Design review of a minibinder against an Actinokineospora helix-turn-helix protein

The starting design is a 65-residue helical minibinder that lies against a largely helical patch of its target, a helix-turn-helix protein from Actinokineospora. All structures and binding outcomes described here are computer predictions, and none has been measured.

Target sequence: MEKREPTIRSRELGDGMRAAMDRARLNGVRTAQRLGWSKSKLSRMLLGTRGVSPGDLAAFFEVCAVTEDERDRMFKLCAEMRVPGWFRVHEARLPARLRTVIDHELQASTITEFSLNALPALLRTDDYARALIAAKVTVEPEEAEERLVARSARRQRLKTDSSLNTVFYLHEFALRLPVGDGEVMSDQLHDLLRMSVRDHITVRVVPAAAGAHAGLGGGFRLLEFLDFKPVVHLAHELSWQFLDRPGEVTAYRAVVDALDRVALEPDESRVLIADIAVAAYGGGLSLAEVGGLEQGNPLTDRGLPVEEPGGEVPGAG

Starting binder sequence: MSKSFKEFLGMSEEELEEMLKNKSLVKHLKARTEYYLENKAQSDEEKEEAEEFIKELQEKIDELS

Backbone model:
């Protein structure tokens, strides 16, 4: 049975219900007993994994009183949000975890993301995203195609919605890791530079020369909202986590602050990305050159492969 | 600018204007246009357009020095 993932709204509603229970000095067992609900029904509502009808919520308020303002807010959280048409069309076919991620993205006012191994999904070209998914062994082809379509729409929103502020910390490794062929990488790095000049998109590179950094635990996203508590999203191969406890959020803000201190300024970041992109046009990306920014390095001086004149790079199309 | 060249650059006029303010981005655009000239341009018109743009970008690089 597939687990349901909470939306930002269902998580907030569950938090409100828990706060009301705490004020009433009722635990889950006693609350469910007074409502005539199973413990499972209440527990899933509190976790945000089960829908709460207005009738259920009204019954809940008979047991756990709330202020009029809290009541109005919680009834609004029960109401469905308006969503973009592309999301409505695709949501039933998307994995629950991706639906939840998109729900959070649609509500966010600010997204701060650190990427260690590969470029962040919102900054990927279609060809880069296809090449990256093709390397995965845990994703069925049909699901992969659905993810790619959704990613394209998510990215289009990022390009056009200047009210969404984004800050991307990219480790130098992610810029140099070959994904697809040289043309895929060169197009990706060009696109990254295009995105980096938009006012609402900030790109900061964490240089390899900085050595050990606060992001060694892996990539993450800090999502901030106008109307909701902030959330940290962690994506692992089979397990996606949403961290919303204040201590957890505070810890990841400290990680962001540490990355900010070692990351290149936006202009310096664009210089590095541009230099890597020039190397990619020649087909010469090399992980052995990570951290070699300060020299007249072959990376910045190379336009062409030095070995095979018969390379089919021009004919790859 | 021909349709083929516009599609290869893959950017709006506004994005281009912003890129032209930064010397490193202009150098990148020059390298990308050189790649197009060598690997994608087929007609004399496409080649001439790319060569002209390369010259303009080099002048911009010199100006931003």
């Amino acid at each position: 049975m597939e687990k349901r993932e909470p939306t930002i709204r269902s998580r907030e509603l569950g938090d409100g219900m828990r706060a009301a229970m705490d004020r009433a000095r009722l635990n889950g067992v006693r609350t469910a007993q007074r409502l005539g609900w199973s413990k499972s029904k209440l527990s899933r509502m509190l976790l945000g994994t089960r829908g709460v009808s207005p009738g259920d919520l009204a019954a809940f308020f008979e047991v756990c009183a709330v202020t009029e303002d809290e009541r109005d807010r919680m009834f609004k959280l029960c109401a469905e949000m308006r969503v973009p048409g592309w999301f409505r069309v695709h949501e039933a076919r998307l994995p629950a975890r991706l639906r939840t991620v998109i729900d959070h993205e649609l509500q966010a006012s600010t997204i701060t993301e650190f990427s260690l191994n590969a470029l962040p999904a919102l900054l990927r070209t279609d060809d880069y995203a296809r090449a990256l998914i093709a390397a995965k062994v845990t994703v069925e082809p049909e699901e992969a195609e659905e993810r790619l379509v959704a990613r394209s729409a998510r990215r289009q929103r990022l390009k056009t919605d200047s009210s969404l502020n984004t800050v991307f910390y990219l480790h130098e490794f992610a810029l140099r890791l070959p994904v697809g062929d040289g043309e895929v990488m060169s197009d990706q790095l060009h696109d990254l530079l295009r995105m980096s000049v938009r006012d609402h998109i900030t790109v900061r590179v964490v240089p390899a020369a900085a050595g050990a950094h606060a992001g060694l635990g892996g990539g993450f996203r800090l999502l901030e909202f106008l109307d909701f508590k902030p959330v940290v999203h962690l994506a692992h191969e089979l397990s996606w986590q949403f961290l919303d406890r204040p201590g957890e959020v505070t810890a990841y803000r400290a990680v962001v602050d540490a990355l900010d201190r070692v990351a290149l300024e936006p202009d310096e970041s664009r210089v590095l990305i541009a230099d890597i992109a020039v190397a990619a046009y020649g087909g010469g990306l090399s992980l052995a050159e990570v951290g070699g920014l300060e020299q007249g390095n072959p990376l910045t001086d190379r336009g062409l492969p030095v070995e095979e004149p018969g390379g089919e790079v021009p004919g790859a199309g | 600018m021909s349709k083929s060249f516009k599609e290869f650059l893959g950017m709006s006029e506004e994005e281009l204007e912003e890129m032209l303010k930064n010397k490193s981005l202009v150098k990148h655009l020059k390298a990308r246009t050189e790649y197009y000239l060598e690997n994608k341009a087929q007609s004399d018109e496409e080649k001439e357009e790319a060569e002209e743009f390369i010259k303009e970008l080099q002048e911009k690089i010199d100006e931003l020095s």

The binder's third helix supplies much of the interface. Its S24 rests against target V271, L25 against L193 and R270, and H28 among H190, L193, A274 and Y281, with hydrogen bonds to H190 and Y281. Further along, binder A31, R32 and Y35 gather around target Y281, while R32 forms a salt bridge with target D187 and K40 forms one with target E183.

On the binder's second helix, E15 pairs with target R194 and R198, E18 touches V197, and M19 lies against L193 and R194. Just before that helix, the backbones of binder L9 and G10 hydrogen-bond to target H190 and R194 respectively, and M11 touches R194. Each mutant is compared with the parent, meaning the best design up to that point.

If R32L is introduced, the predicted verdict for binding is a large impairment. In the parent, this third-helix arginine reaches target D187 with its charged tip while lying against H190 and Y281. Leucine is shorter and cannot form the salt bridge. The mutant has no reliably placed complex, so its contacts cannot be read, and the parent stays.

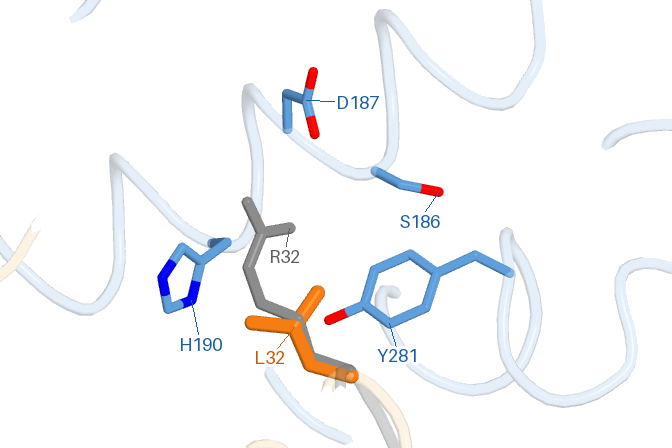
Binder replacement R32L near target S186, D187, H190 and Y281, with the old side chain in gray, the new one in orange and target residues in blue. These views use one predicted model apiece and draw its polar contacts as dashes; the text counts only contacts that most of the models share.

The R32F variant is predicted to bind the target worse. Phenylalanine keeps contact with target H190 and Y281 but gives up the salt bridge to D187, and binder M19 loses touch with target L193. A ring beside these aromatic neighbors seems to replace only part of what arginine provides. R32 is kept.

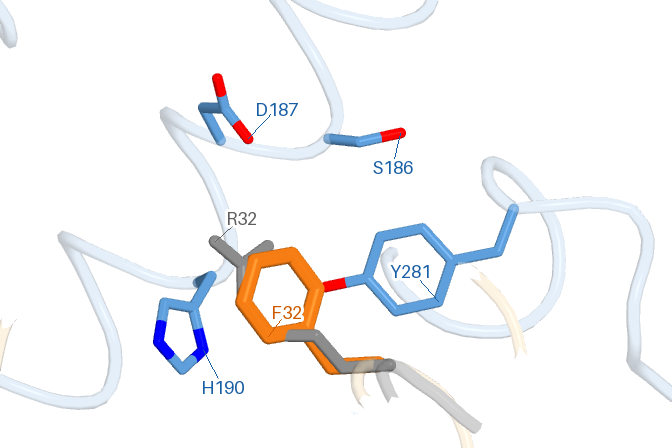
Binder R32F with target S186, D187, H190 and Y281.

If S24H and K27Q are made together, modelled binding is likely to be better. Both sit in the third helix. Histidine keeps the serine's contact with target V271 and reaches far enough to hydrogen-bond to D275. K27 has no consistent partner, and Q27 only grazes target V278. Binder Y35 also gains a hydrogen bond to target E183. The bond to D275 is a plausible contributor, but neither replacement is tested alone, so the credit belongs to the pair. Both pass into the new parent.

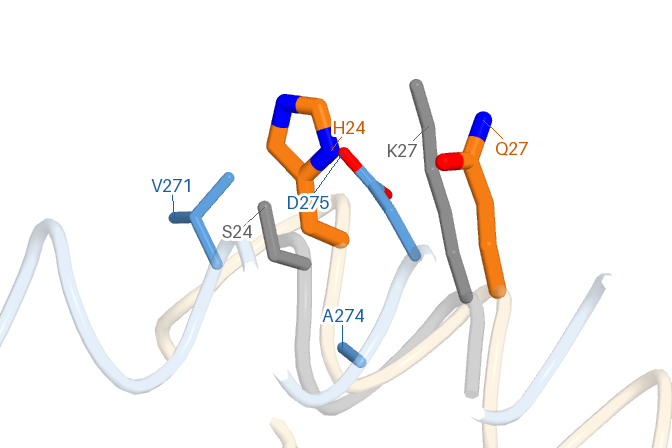
Binder S24H and K27Q with target V271, A274 and D275.

If E15S is introduced, the computed verdict for binding is impairment. The second-helix glutamate forms salt bridges with target R194 and R198 and lies against R194 and V197. Serine, short and neutral, only brushes R194 and V197, and binder M19 also loses its contact with R194. This positive corner of the target appears to want an acidic side chain with some reach, and E15 stays.

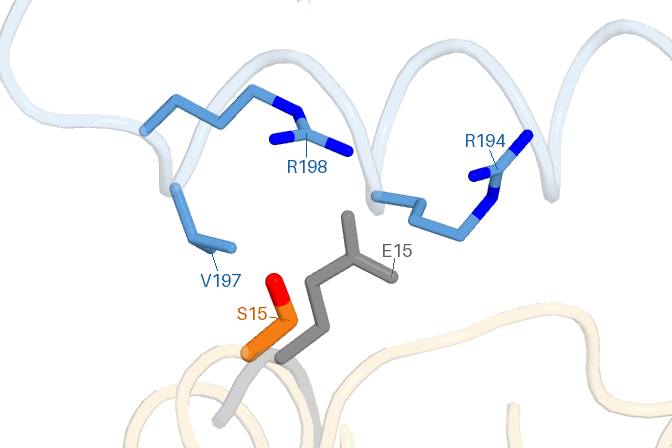
Binder E15S with target R194, V197 and R198.

The R32M variant is expected to bind the target far worse. In the current parent, R32 hydrogen-bonds to target Y281 as well as pairing with D187. Methionine offers a flexible chain like arginine's but lacks the charged group for those interactions. No trustworthy binding arrangement emerges, and the replacement is dropped.

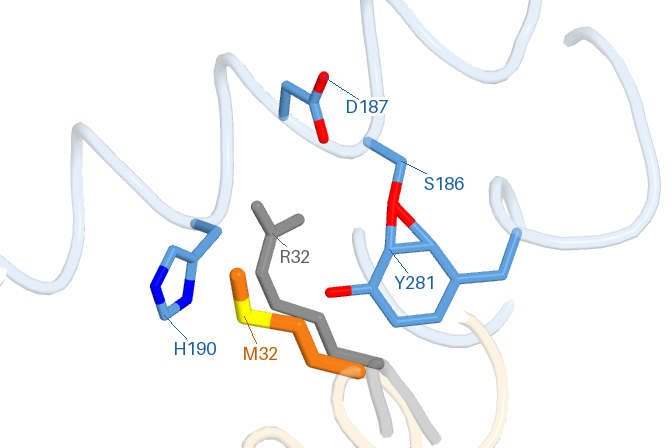
Binder R32M with target S186, D187, H190 and Y281.

If R32L is made in this parent, which carries H24 and Q27, predicted binding is much poorer. This time there is a complex to inspect, and leucine touches only target H190, with D187 and Y281 both lost. Elsewhere, binder E15 loses its salt bridge to target R194, M19 its contact with R194, and A31 its contact with Y281. The arginine may therefore help seat the binder as a whole. The parent is unchanged.

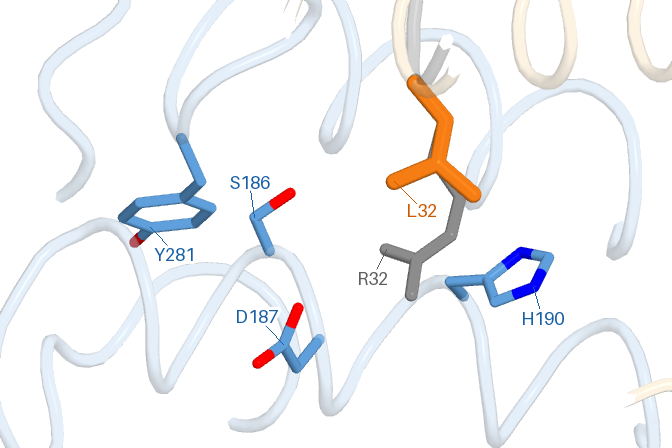
Binder R32L with target S186, D187, H190 and Y281.

If G10E is introduced, the predicted verdict for binding is essentially no change. This loop position hydrogen-bonds to target R194 through its backbone, and the bond survives. The glutamate brings a negative charge close to target D191, while binder M11 gains contact with H190. These effects may offset each other, or both may be small. G10 is retained.

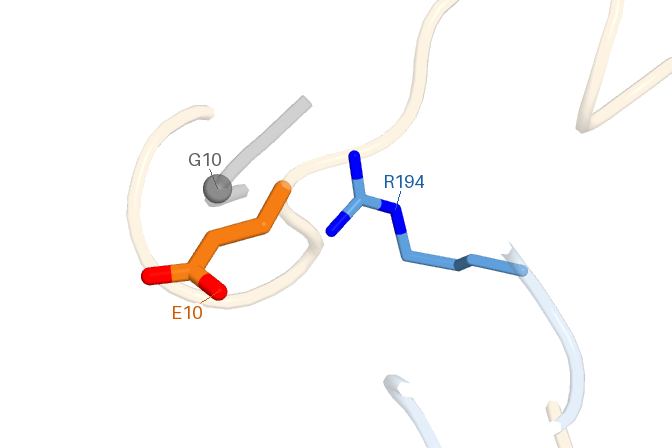
Binder G10E with target R194.

The variant combining R32M and K40R is predicted to bind the target far worse. In the parent, these third-helix residues pair with target D187 and E183 respectively, but the mutant cannot be placed with any certainty. Arginine preserves the charge at position 40, and R32M alone already causes a large loss, so the result says little about K40R. Neither is carried forward.

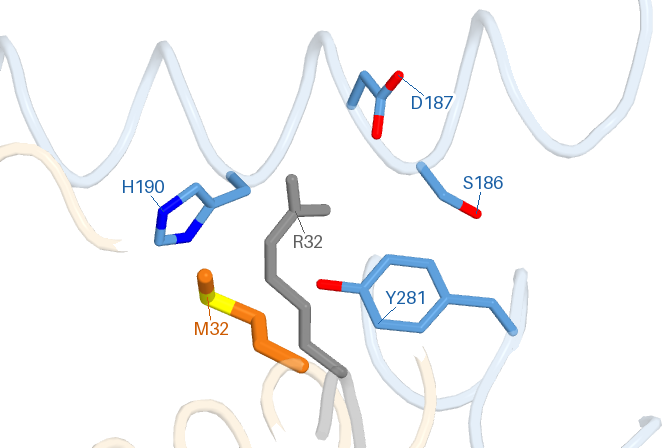
Binder R32M with target S186, D187, H190 and Y281.

If M19W is made, computed binding is likely to be poorer. Tryptophan keeps this second-helix position against target L193 and R194 and adds H190, which binder M11 also comes to rest against. However, binder E15 loses its salt bridge to R198 and its close fit against R194, and E18 loses V197. The bulky double ring may be levering the helix away from its other partners. M19 stays.

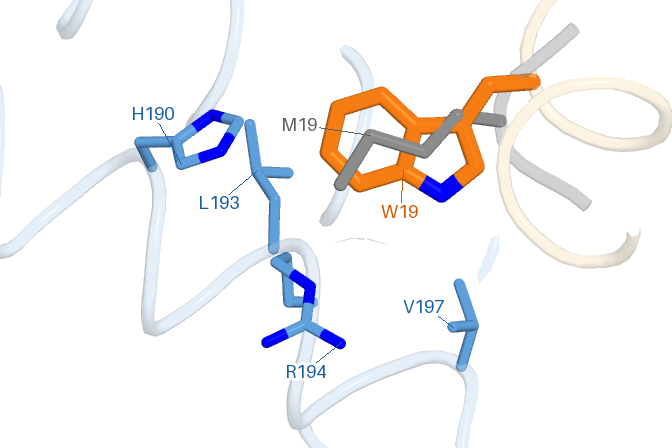
Binder M19W with target H190, L193, R194 and V197.

If R32D is introduced, the modelled verdict for binding is severe impairment. Aspartate is too short to span the arginine's contacts with target H190 and Y281, and it would present a negative charge toward D187. That repulsion is an inference, since no dependable complex is obtained. The parent keeps R32.

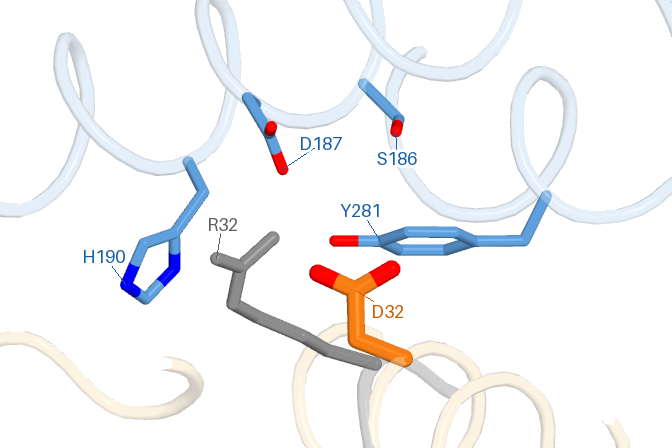
Binder R32D, with the variant laid onto the earlier design's pose, beside target S186, D187, H190 and Y281.

The L25N variant is expected to bind the target far worse. In the parent, this third-helix leucine lies against target L193 and R270. Asparagine is similar in size but polar, and would probably make a poor cover for the nonpolar surface there. The mutant settles into no credible position on the target, and L25 is kept.

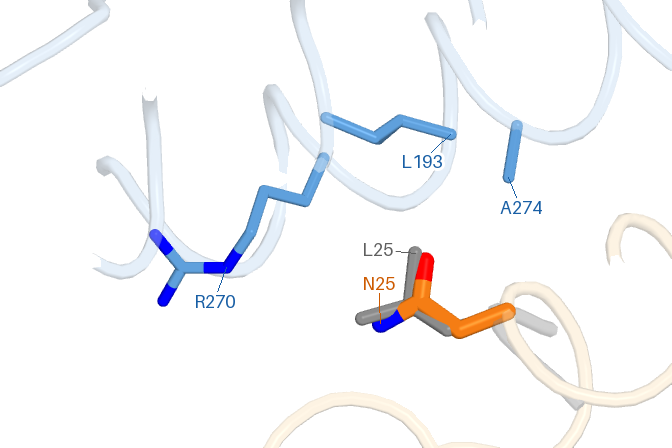
Binder L25N with target L193, R270 and A274.

If H28Y is made, predicted binding is comparable. At this central third-helix position, tyrosine keeps the hydrogen bond to target H190 and the contacts with H190, L193 and A274, but trades Y281 for V278. The binder shifts on the target, with its M19 leaving R194 and its A31 leaving V278 and Y281. The larger ring seems to be accommodated by rearrangement with no net benefit, so H28 remains.

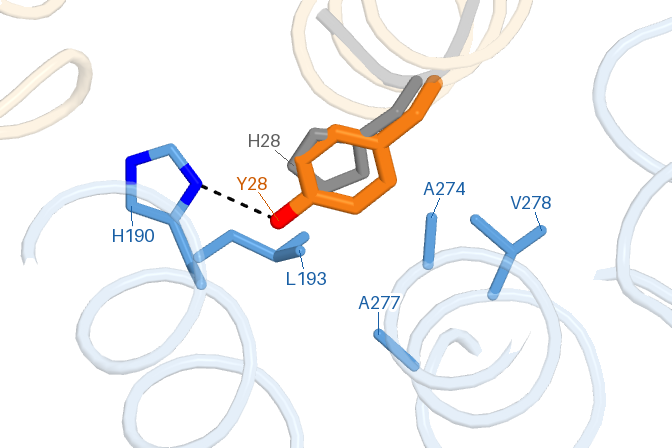
Binder H28Y, with the old binder laid onto the new pose, beside target H190, L193, A274, A277 and V278.

If M11L is introduced, the computed verdict for binding is improvement. In the parent, this loop methionine makes only glancing contact with target H190 and R194, whereas leucine sits firmly against both. Its branched, less flexible side chain probably fits better against the histidine ring and the arginine's nonpolar stem. L11 joins H24 and Q27 in the new parent.

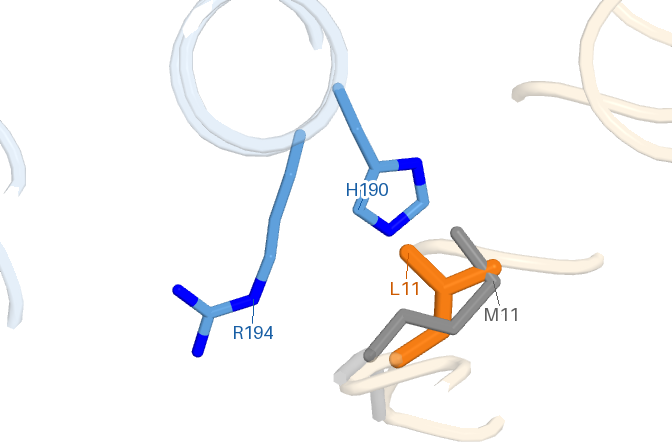
Binder M11L with target H190 and R194.

The A31S variant is predicted to bind the target about as well. Alanine at this third-helix position touches target Y281, and serine touches both Y281 and V278, with no new hydrogen bond to the target. Either small side chain appears to fit, and A31 is retained.

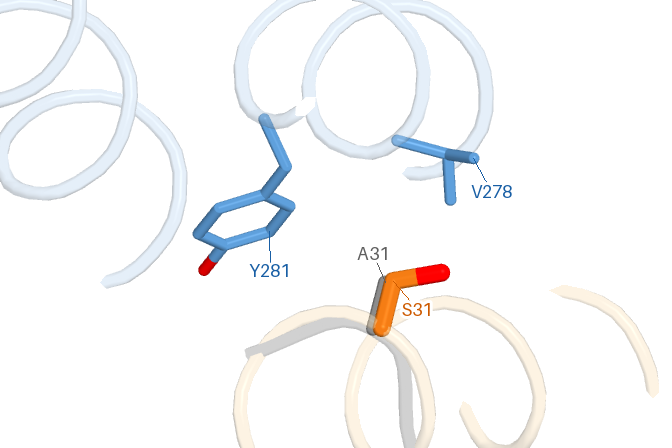
Binder A31S with target V278 and Y281.

If H24D is made, modelled binding is likely to be poorer. Aspartate still touches target V271, but the hydrogen bond to D275 gives way to neighboring negative charges. Binder L25 gains contact with target L193, while M19 loses R194, H28 loses A274, and R32 loses its hydrogen bond to Y281. The result suggests that position 24 should complement D275, although it does not show how much histidine gains over the original serine. H24 stays.

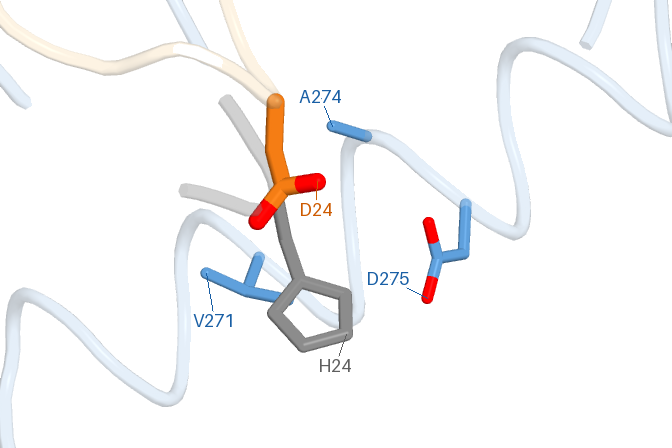
Binder H24D with target V271, A274 and D275.

If M19F is introduced, the predicted verdict for binding is improvement. Phenylalanine keeps the methionine's contacts with target L193 and R194 and extends to V197, with no losses elsewhere. Set beside the tryptophan mutant, which was made in an earlier parent, this suggests that a single ring fills the available space while a double ring crowds it. F19 enters the parent.

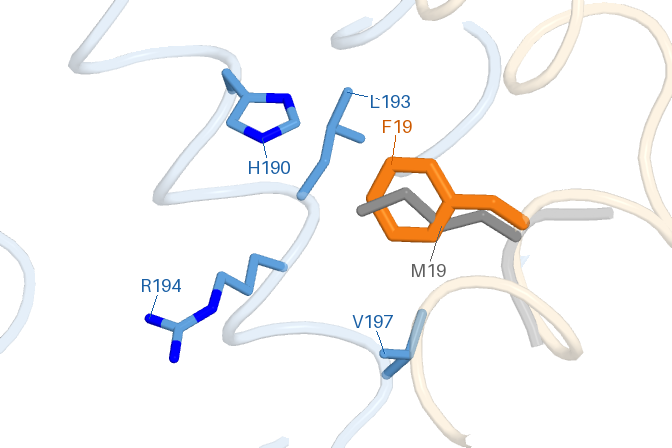
Binder M19F with target H190, L193, R194 and V197.

The R32M variant of this parent is expected to bind the target far worse. Methionine still lies against target H190 and Y281, but the salt bridge to D187 and the hydrogen bond to Y281 disappear. Binder F19 gains contact with H190, while E15 loses its salt bridge to R194. Because the nonpolar contacts at position 32 survive, the arginine's charged tip is the likeliest missing ingredient. R32 is kept.

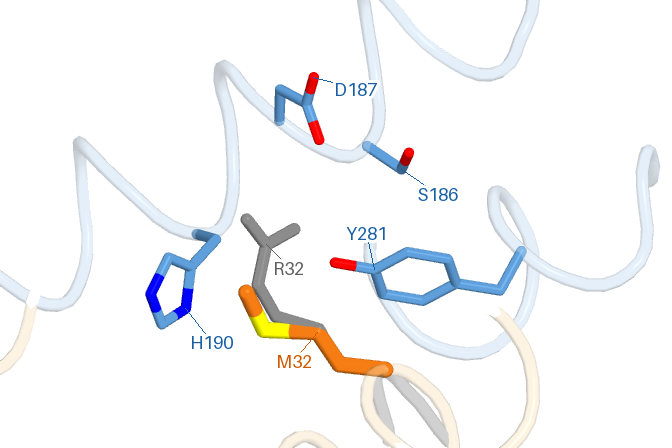
Binder R32M with target S186, D187, H190 and Y281.

The best design overall carries M11L, M19F, S24H and K27Q. It is predicted to bind far better than the starting design, and its interface is modelled with confidence.

Final binder sequence: MSKSFKEFLGLSEEELEEFLKNKHLVQHLKARTEYYLENKAQSDEEKEEAEEFIKELQEKIDELS

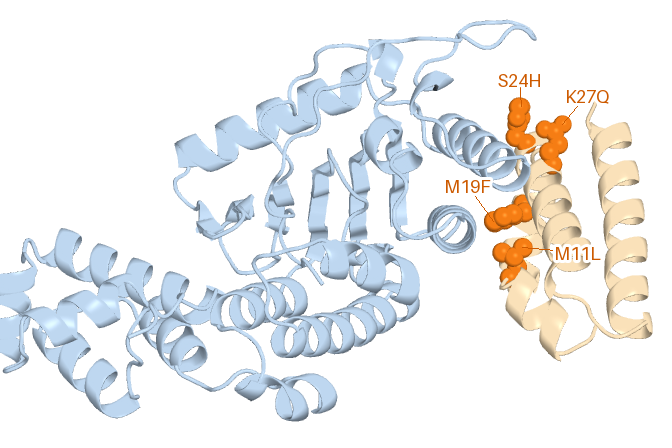
The whole final complex, with the target in pale blue, the binder in pale orange and the side chains that differ from the start as orange spheres.

The predictions favor a binder that combines well-fitted nonpolar contacts with matched charges. Above all, they favor arginine at binder position 32, reaching target D187 across H190 and Y281. Leucine, methionine and aspartate all cost heavily there, and phenylalanine costs less but still falls short. They also favor glutamate at binder position 15, facing target R194 and R198, and histidine at 24, facing D275, whose gain was seen only together with Q27. Binder Y35 and K40 engage target E183, though neither is tested alone.

For the nonpolar contacts, the predictions favor leucine at binder position 11 against target H190 and R194, phenylalanine at 19 over L193, R194 and V197, and leucine at 25 beside R270. There is some latitude elsewhere in the binder, with histidine or tyrosine at 28, alanine or serine at 31, and glycine or glutamate at 10 faring alike. The changes to avoid are removing the charge at 32, shortening 15 to serine, placing an acid at 24, making 25 polar and enlarging 19 to tryptophan.